Scientist: The target surface in question is a stretch of helices and loops on an HTH domain-containing protein from Eubacteriales, and the binder covering it is a nanobody.

The target sequence: MKGKEKAPEGANIENQPDDTTKMMVLSMLTNKPQDRYTLAAAIGISERTFREAVRQLRREGHSIISESSGRGYRLGTKKEAKVMARELRSRAYDMLRTANAMDAQIDGQVTLEEVM

The starting nanobody: QVQLVESGGGSVQAGGSLRLSCAASGRTSSIHLMAWFRQAPGKERENVAVIKRRDGSTYYAESVKGRFTISRDNAKNTVYLQMNSLKPEDTAVYYCAAFVLRPVSDGVEAWFSYWGQGTQVTVSS

The predicted pose of the binder on its target:
């Protein structure tokens, strides 16, 4: 979506954080883990909007680490971000493999396009 | 622990200017971020501008870039929002907010937010 142009009808616009929301999230992350629910509550946004902001920030190159301990989110090094990206890719592949196996058991192999 | 009082709101013609002030009191040395939000009738509250206390970095909503400036006076514990080239779309209640990061358990921190009562800005065409 570009600037102030109209969004396509049916787009999930109500869940798109604006740039100031994304910068608030980025500014509030530290090198110590923080719970996403308390971060979202402090800003006054939904937990879903928080997750979308993190997703967009990661896609913009910010090294935002999700702690495996379940404690939440922090800033990390580029090395840590690379490790996390590999883990995310591995999980996505495993999820796709499971979905394909379930569909193949029922009615044949599902194309990759259908799981996206 | 932090109290915020906004002032400077009012009515102005389109193209005019207003300066909002937000005076902070209490445990102000713990504030990490200050921000301005606004809420127009029937709309969700939106972030307008942010200033980081440590390095003075600022961020703006796209709709106000080039027209609004957030600044601070640390000696007075006050944050300002200079609003120029005002448009009817800027009509809203403006809120000052402060954000404090505190430890809450071993190795874990949490953000706390404090909010003013709001000040009305009305821009007529």
């Amino acid at each position: 979506m570009k600037g102030k142009e109209k969004a396509p009808e049916g787009a999930n616009i109500e869940n798109q954080p604006d740039d100031t929301t994304k910068m608030m999230v980025l500014s509030m992350l530290t090198n110590k883990p923080q719970d996403r629910y308390t971060l979202a509550a402090a800003i006054g946004i939904s937990e879903r909007t928080f997750r979308e902001a993190v997703r967009q920030l990661r896609r913009e190159g910010h090294s935002i680490i999700s702690e495996s301990s379940g404690r939440g989110y922090r800033l990390g090094t580029k090395k840590e971000a690379k490790v996390m990206a590999r883990e995310l890719r591995s999980r996505a592949y495993d999820m796709l493999r499971t979905a394909n196996a379930m569909d193949a058991q029922i009615d044949g192999q599902v194309t990759l396009e259908e799981v996206m | 622990q932090v109290q915020l009082v906004e002032s400077g709101g009012g009515s102005v013609q389109a193209g005019g200017s207003l300066r909002l002030s937000c005076a902070a009191s209490g445990r102000t040395s713990s504030i990490h971020l200050m921000a301005w939000f606004r809420q127009a009738p029937g709309k969700e509250r939106e972030n307008v501008a942010v200033i980081k206390r440590r390095d003075g970095s600022t961020y703006y909503a796209e709709s106000v870039k080039g027209r609004f400036t957030i600044s601070r006076d640390n000696a007075k514990n006050t944050v300002y929002l200079q609003m120029n080239s005002l448009k009817p779309e800027d009509t809203a209640v403006y809120y000052c907010a402060a954000f404090v990061l505190r430890p809450v358990s071993d190795g874990v921190e949490a953000w706390f937010s404090y909010w003013g009562q709001g000040t009305q800005v009305t821009v007529s065409s």

Colleague: All the structures and outcomes here are computed, not measured. Numbering runs sequentially along each chain, without an antibody scheme.

Scientist: Say what V50S with S113Q does to the interaction.

Colleague: It is predicted to loosen it greatly, leaving no reliable pose. Before the change, Val50 in CDR2 grazes the target's Met24, while Ser113 in CDR3 rests on the target's Ala42 and hydrogen-bonds to its backbone. Glutamine may be too long there, but either substitution could be responsible.

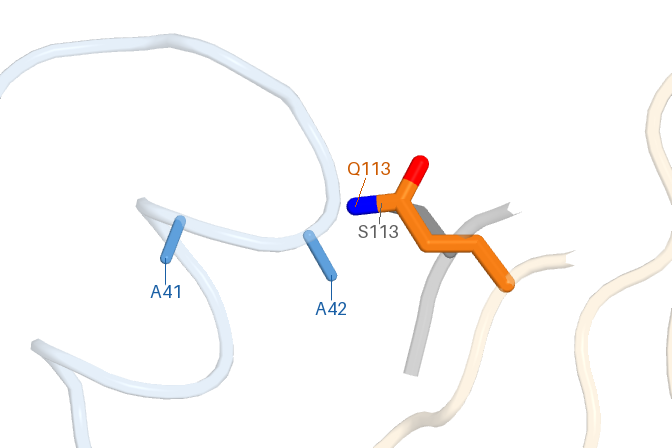
S113Q near the target's Ala41 and Ala42, with the old side chain gray, the new one orange and target residues blue. Throughout, dashed lines are the polar contacts of just the one model drawn; some don't hold up in repeat predictions, and the text doesn't count them.

Scientist: Assume G107D and V108I are introduced. Is binding predicted to drop?

Colleague: Yes, steeply, with no dependable placement. In the starting CDR3, Gly107 brushes the target's Lys32 and Pro33, and Val108 lies against its Arg71. Both substitutions add bulk, but these contacts don't explain so large a loss.

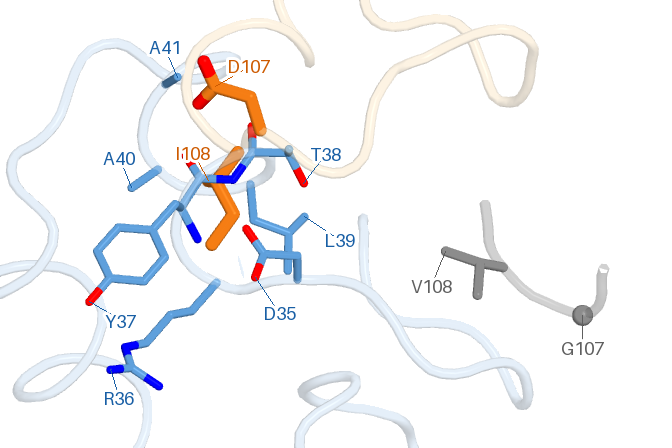
G107D and V108I overlaid on the earlier pose, beside target residues Asp35 through Ala41.

Scientist: Following L101P and G107M, how does the binder compare with the working design?

Colleague: It is predicted to bind far worse, and its position is uncertain. Leu101 in CDR3 has only glancing contact with the target's Thr30 and Gln34. Adding proline and removing glycine both restrict the backbone, so the loop's shape may suffer.

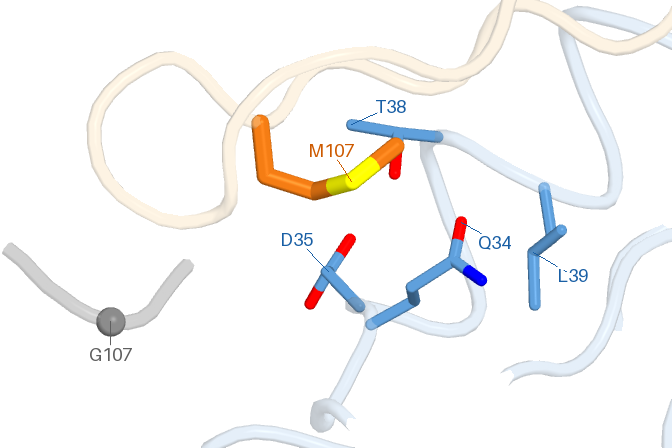
G107M overlaid on the earlier pose, near the target's Gln34, Asp35, Thr38 and Leu39.

Scientist: What verdict would you give E109T with S113W?

Colleague: Strongly unfavorable in the prediction, with no trustworthy pose. Threonine cannot keep the salt bridge from CDR3's Glu109 to the target's Lys32, and tryptophan may crowd the target's Ala42.

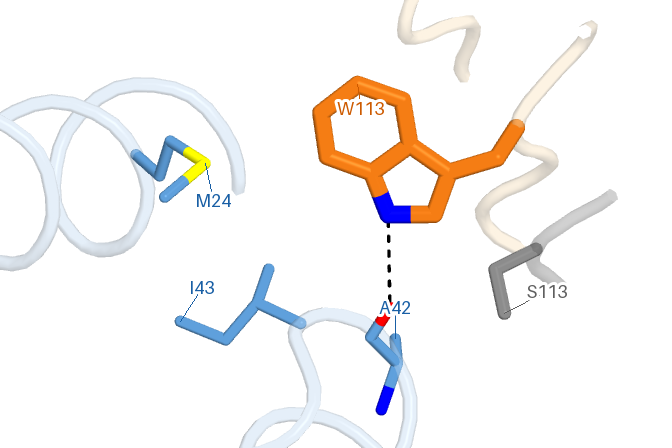
S113W beside the target's Met24, Ala42 and Ile43.

Scientist: What do G107D and E109D do to the interaction?

Colleague: Nothing notable; it is predicted to hold, and the working design stays. The binder's Asp109 keeps the salt bridge to the target's Lys32, though the shorter side chain no longer packs against it. Its Asp107 just skims the target's Lys32, Pro33 and Arg71, so glycine is not indispensable there.

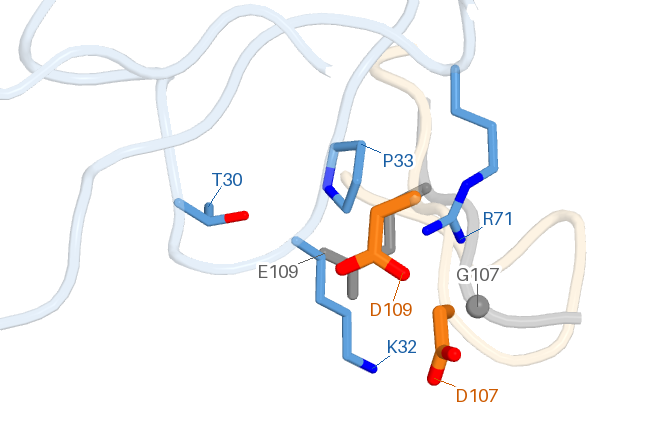
G107D and E109D with the target's Thr30, Lys32, Pro33 and Arg71.

Scientist: Suppose K52S and F99W go in. Is binding expected to fall?

Colleague: No, it is predicted to stay level, so neither is kept. Position 52 in CDR2 only brushes the target either way. In CDR3, Trp99 covers the target's Met24 and Met28 as Phe99 does, and adds a hydrogen bond to its Ala42 backbone. The pose shifts, gaining packing on the target's Thr20 and Met24 but losing it on Lys32 and Leu39, which may even things out.

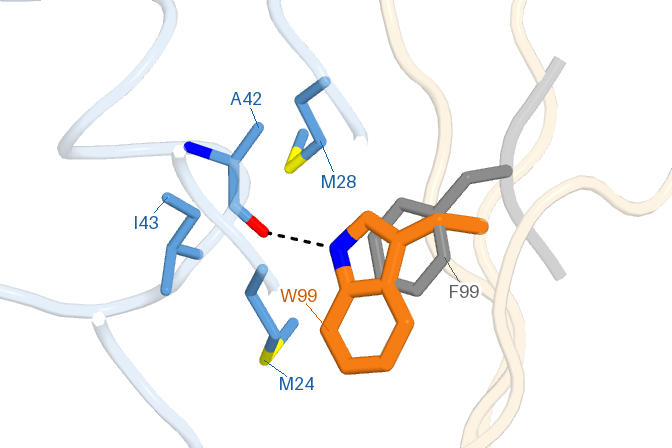
F99W among the target's Met24, Met28, Ala42 and Ile43.

Scientist: How does the binder compare after F99A and V108R?

Colleague: Its predicted binding is much worse, with no settled pose. Alanine removes the ring covering the target's Met24 and Met28, and arginine may be repelled by the target's Arg71. The two effects can't be separated.

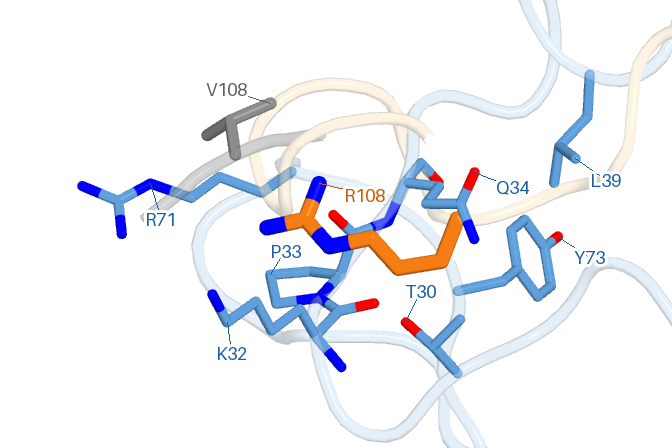
V108R overlaid on the earlier pose, near the target's Lys32, Gln34 and Arg71.

Scientist: Your verdict on E109T with W111R?

Colleague: Very unfavorable; predicted binding plunges and no convincing pose remains. Trp111 in CDR3 sits on the target's Met28 and Leu39, hydrogen-bonding to the Met28 backbone and to Gln34. Arginine would put a charge on that greasy patch, while threonine gives up the salt bridge.

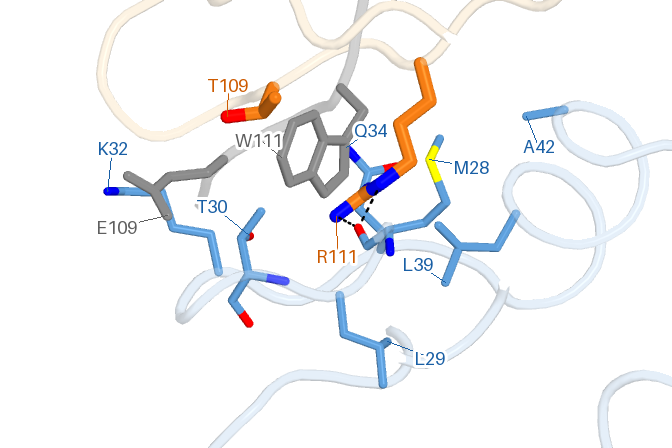
E109T and W111R near the target's Met28, Lys32, Gln34 and Leu39.

Scientist: Say what F99W with S113A does.

Colleague: The interaction is predicted to hold, and the working design is unchanged. The binder's Ala113 loses serine's hydrogen bond and hardly reaches the target's Ala42. Its Trp99, still on the methionines, now packs against Ala42 and bonds to that backbone, perhaps compensating.

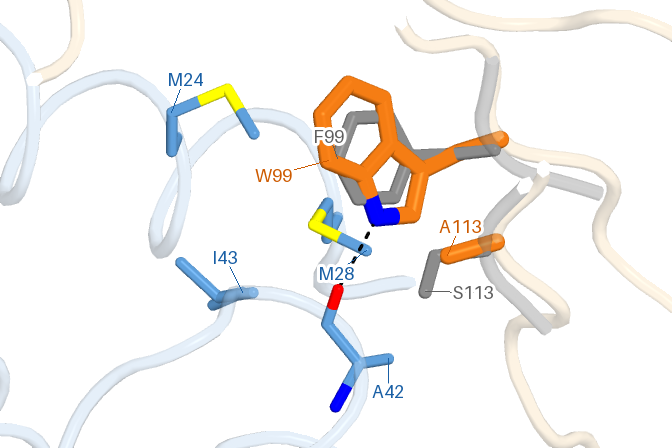
F99W and S113A with the target's Met24, Met28, Ala42 and Ile43.

Scientist: Assume K52N and S113M. Does predicted binding drop?

Colleague: Yes, and the placement becomes unreliable. The binder's Lys52 only grazes the target's Ser27 and has already been replaced in a neutral round. Suspicion therefore leans toward methionine, another long side chain beside the target's Ala42.

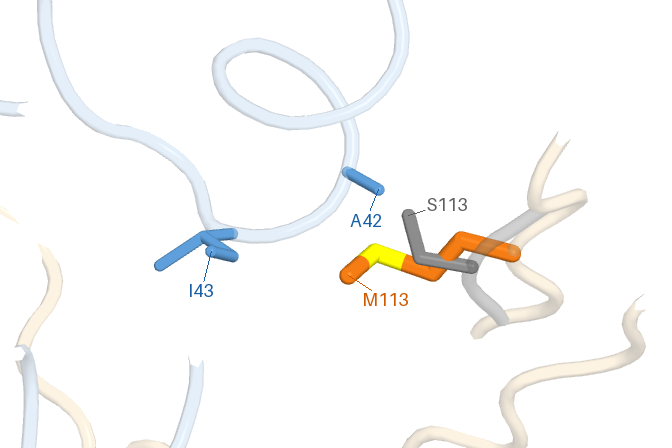
S113M next to the target's Ala42 and Ile43.

Scientist: With F99M and A110Q, how does it stand against the working design?

Colleague: Far worse in predicted binding, without a clear pose. Methionine is hydrophobic but lacks phenylalanine's flat face. Ala110 in CDR3 lightly touches the target's Gln34 and Thr38, where glutamine might not fit.

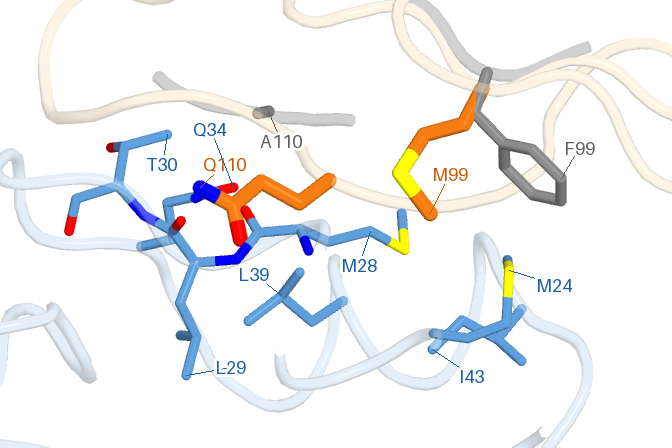
F99M and A110Q overlaid on the earlier pose, near the target's Met24, Met28, Gln34 and Leu39.

Scientist: What is the verdict on H32Y with E109L?

Colleague: Favorable; predicted binding goes up, and this becomes the working design. In CDR1, Tyr32 rests on the target's Thr30, where histidine has no steady contact. The binder's Leu109 gives up the salt bridge but packs against the target's Lys32 and Gln34, and forms backbone-to-backbone hydrogen bonds with its Pro33 and Asp35.

Nearby, the binder's Val108 gains packing on Gln34 and Asp35, and its Trp111 trades its earlier hydrogen bonds for a backbone-mediated one with the target's Thr38. A closer fit between the loops plausibly outweighs the lost charge pair, though neither substitution can take sole credit.

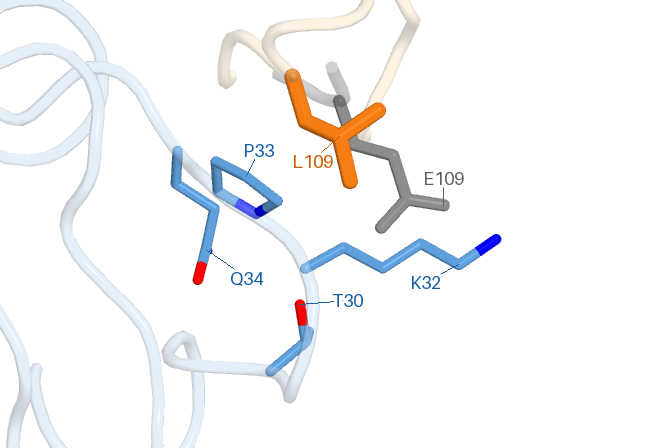
E109L beside the target's Thr30, Lys32, Pro33 and Gln34.

Scientist: What do Y59L and F99T do to the interaction?

Colleague: They are predicted to loosen it severely, leaving the pose unresolved. In the working design, Tyr59 in CDR2 lies on the target's Thr20 and Met23 and hydrogen-bonds to its Asp19 backbone. The binder's Phe99 spans the target's Met24, Met28, Ala42 and Ile43. Losing both rings probably leaves these helices poorly covered.

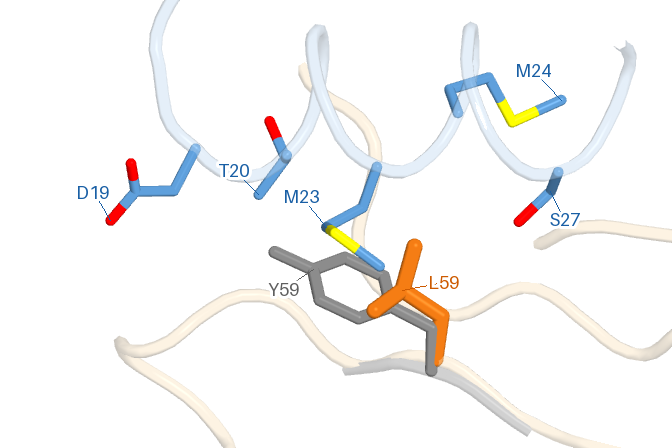
Y59L overlaid on the earlier pose, by the target's Asp19, Thr20 and Met23.

Scientist: Suppose L109V and S113K are made. Is binding predicted to decline?

Colleague: Yes, sharply, and no credible pose emerges. Valine is shorter than leucine and may sit less well against the target's Lys32 and Gln34. Lysine again puts a long side chain by the target's Ala42.

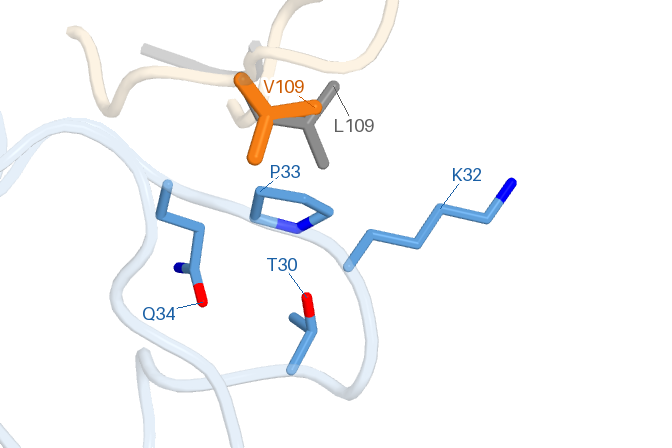
L109V overlaid on the earlier pose, near the target's Lys32, Pro33 and Gln34.

Scientist: Following D106S and V108I, how does the binder compare?

Colleague: It is predicted to bind better, and both substitutions carry forward. In CDR3, Ser106 loses aspartate's salt bridge to the target's Arg71 and makes no lasting contact. Ile108 keeps valine's packing on the target's Asp35 but not on Gln34 or Arg71, while framework Asn47 gains contact with the target's Met23. These contacts don't readily explain the gain. V108I fares badly alongside G107D in the starting design, so context seems to matter.

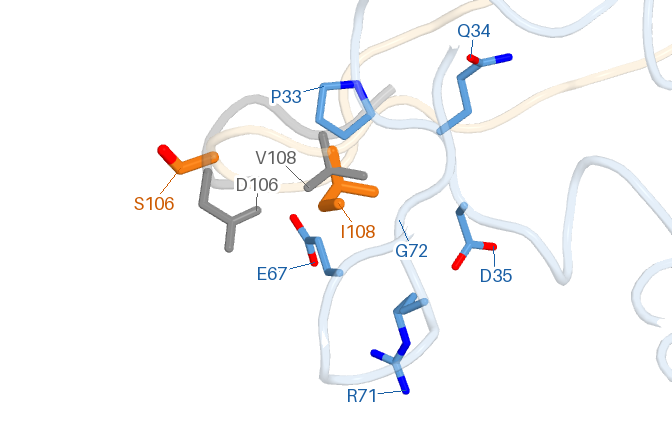
D106S and V108I near the target's Gln34, Asp35 and Arg71.

Scientist: And your verdict on L33R with S113A?

Colleague: Strongly unfavorable for predicted binding, with no firm pose. Leu33 in CDR1 sits against the target's Ser27 and Met28, where a buried charge would probably be costly. Alanine at binder position 113 also loses the hydrogen bond to the target's Ala42, this time without Trp99 to supply another.

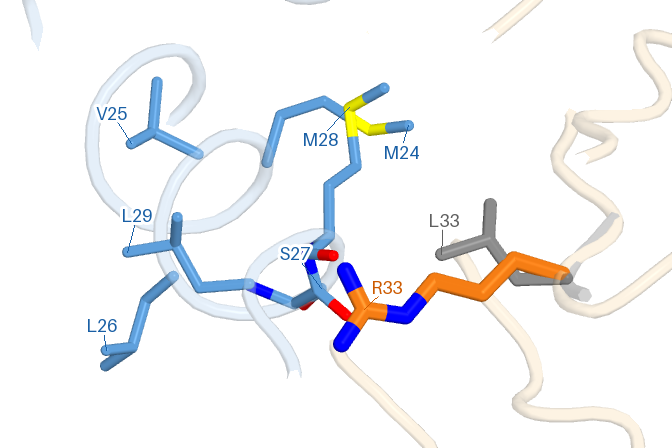
L33R overlaid on the earlier pose, near the target's Met24, Ser27 and Met28.

Scientist: Which design comes out best overall?

Colleague: The one carrying H32Y, D106S, V108I and E109L. It is predicted to bind far better than the start, with moderate confidence in the modelled interface.

Its sequence: QVQLVESGGGSVQAGGSLRLSCAASGRTSSIYLMAWFRQAPGKERENVAVIKRRDGSTYYAESVKGRFTISRDNAKNTVYLQMNSLKPEDTAVYYCAAFVLRPVSSGILAWFSYWGQGTQVTVSS

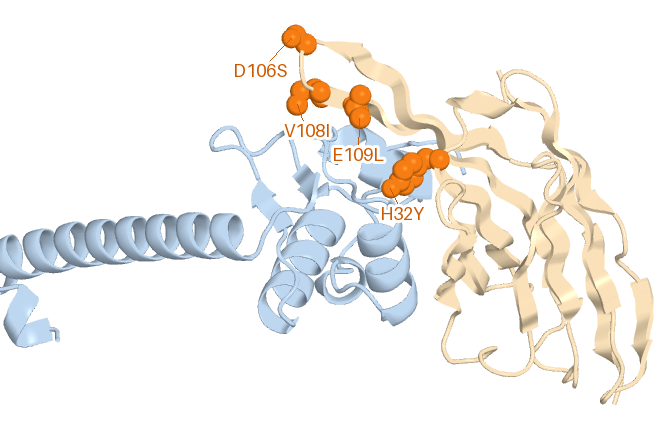
The final complex, with the target pale blue, the binder pale orange and side chains that differ from the start as orange spheres.

Scientist: So what does this target want from a binder?

Colleague: The predictions favor hydrophobic cover over the target's Met23, Met24, Met28, Leu39 and Ile43. On the binder, that means an aromatic ring at 99, with Trp111, Leu33 and Tyr59 around it. Position 113 seems to need a small residue, such as serine bonding to the target's Ala42 backbone. Along the target's loop from Thr30 to Asp35, they favor packing by the binder's Tyr32, Ile108 and Leu109, plus backbone hydrogen bonds, and the salt bridges appear dispensable.

They argue against bulk at binder position 113, losing the ring at 99, and arginine at 33 or 111. Since the substitutions all come in pairs, each single-position preference remains an inference.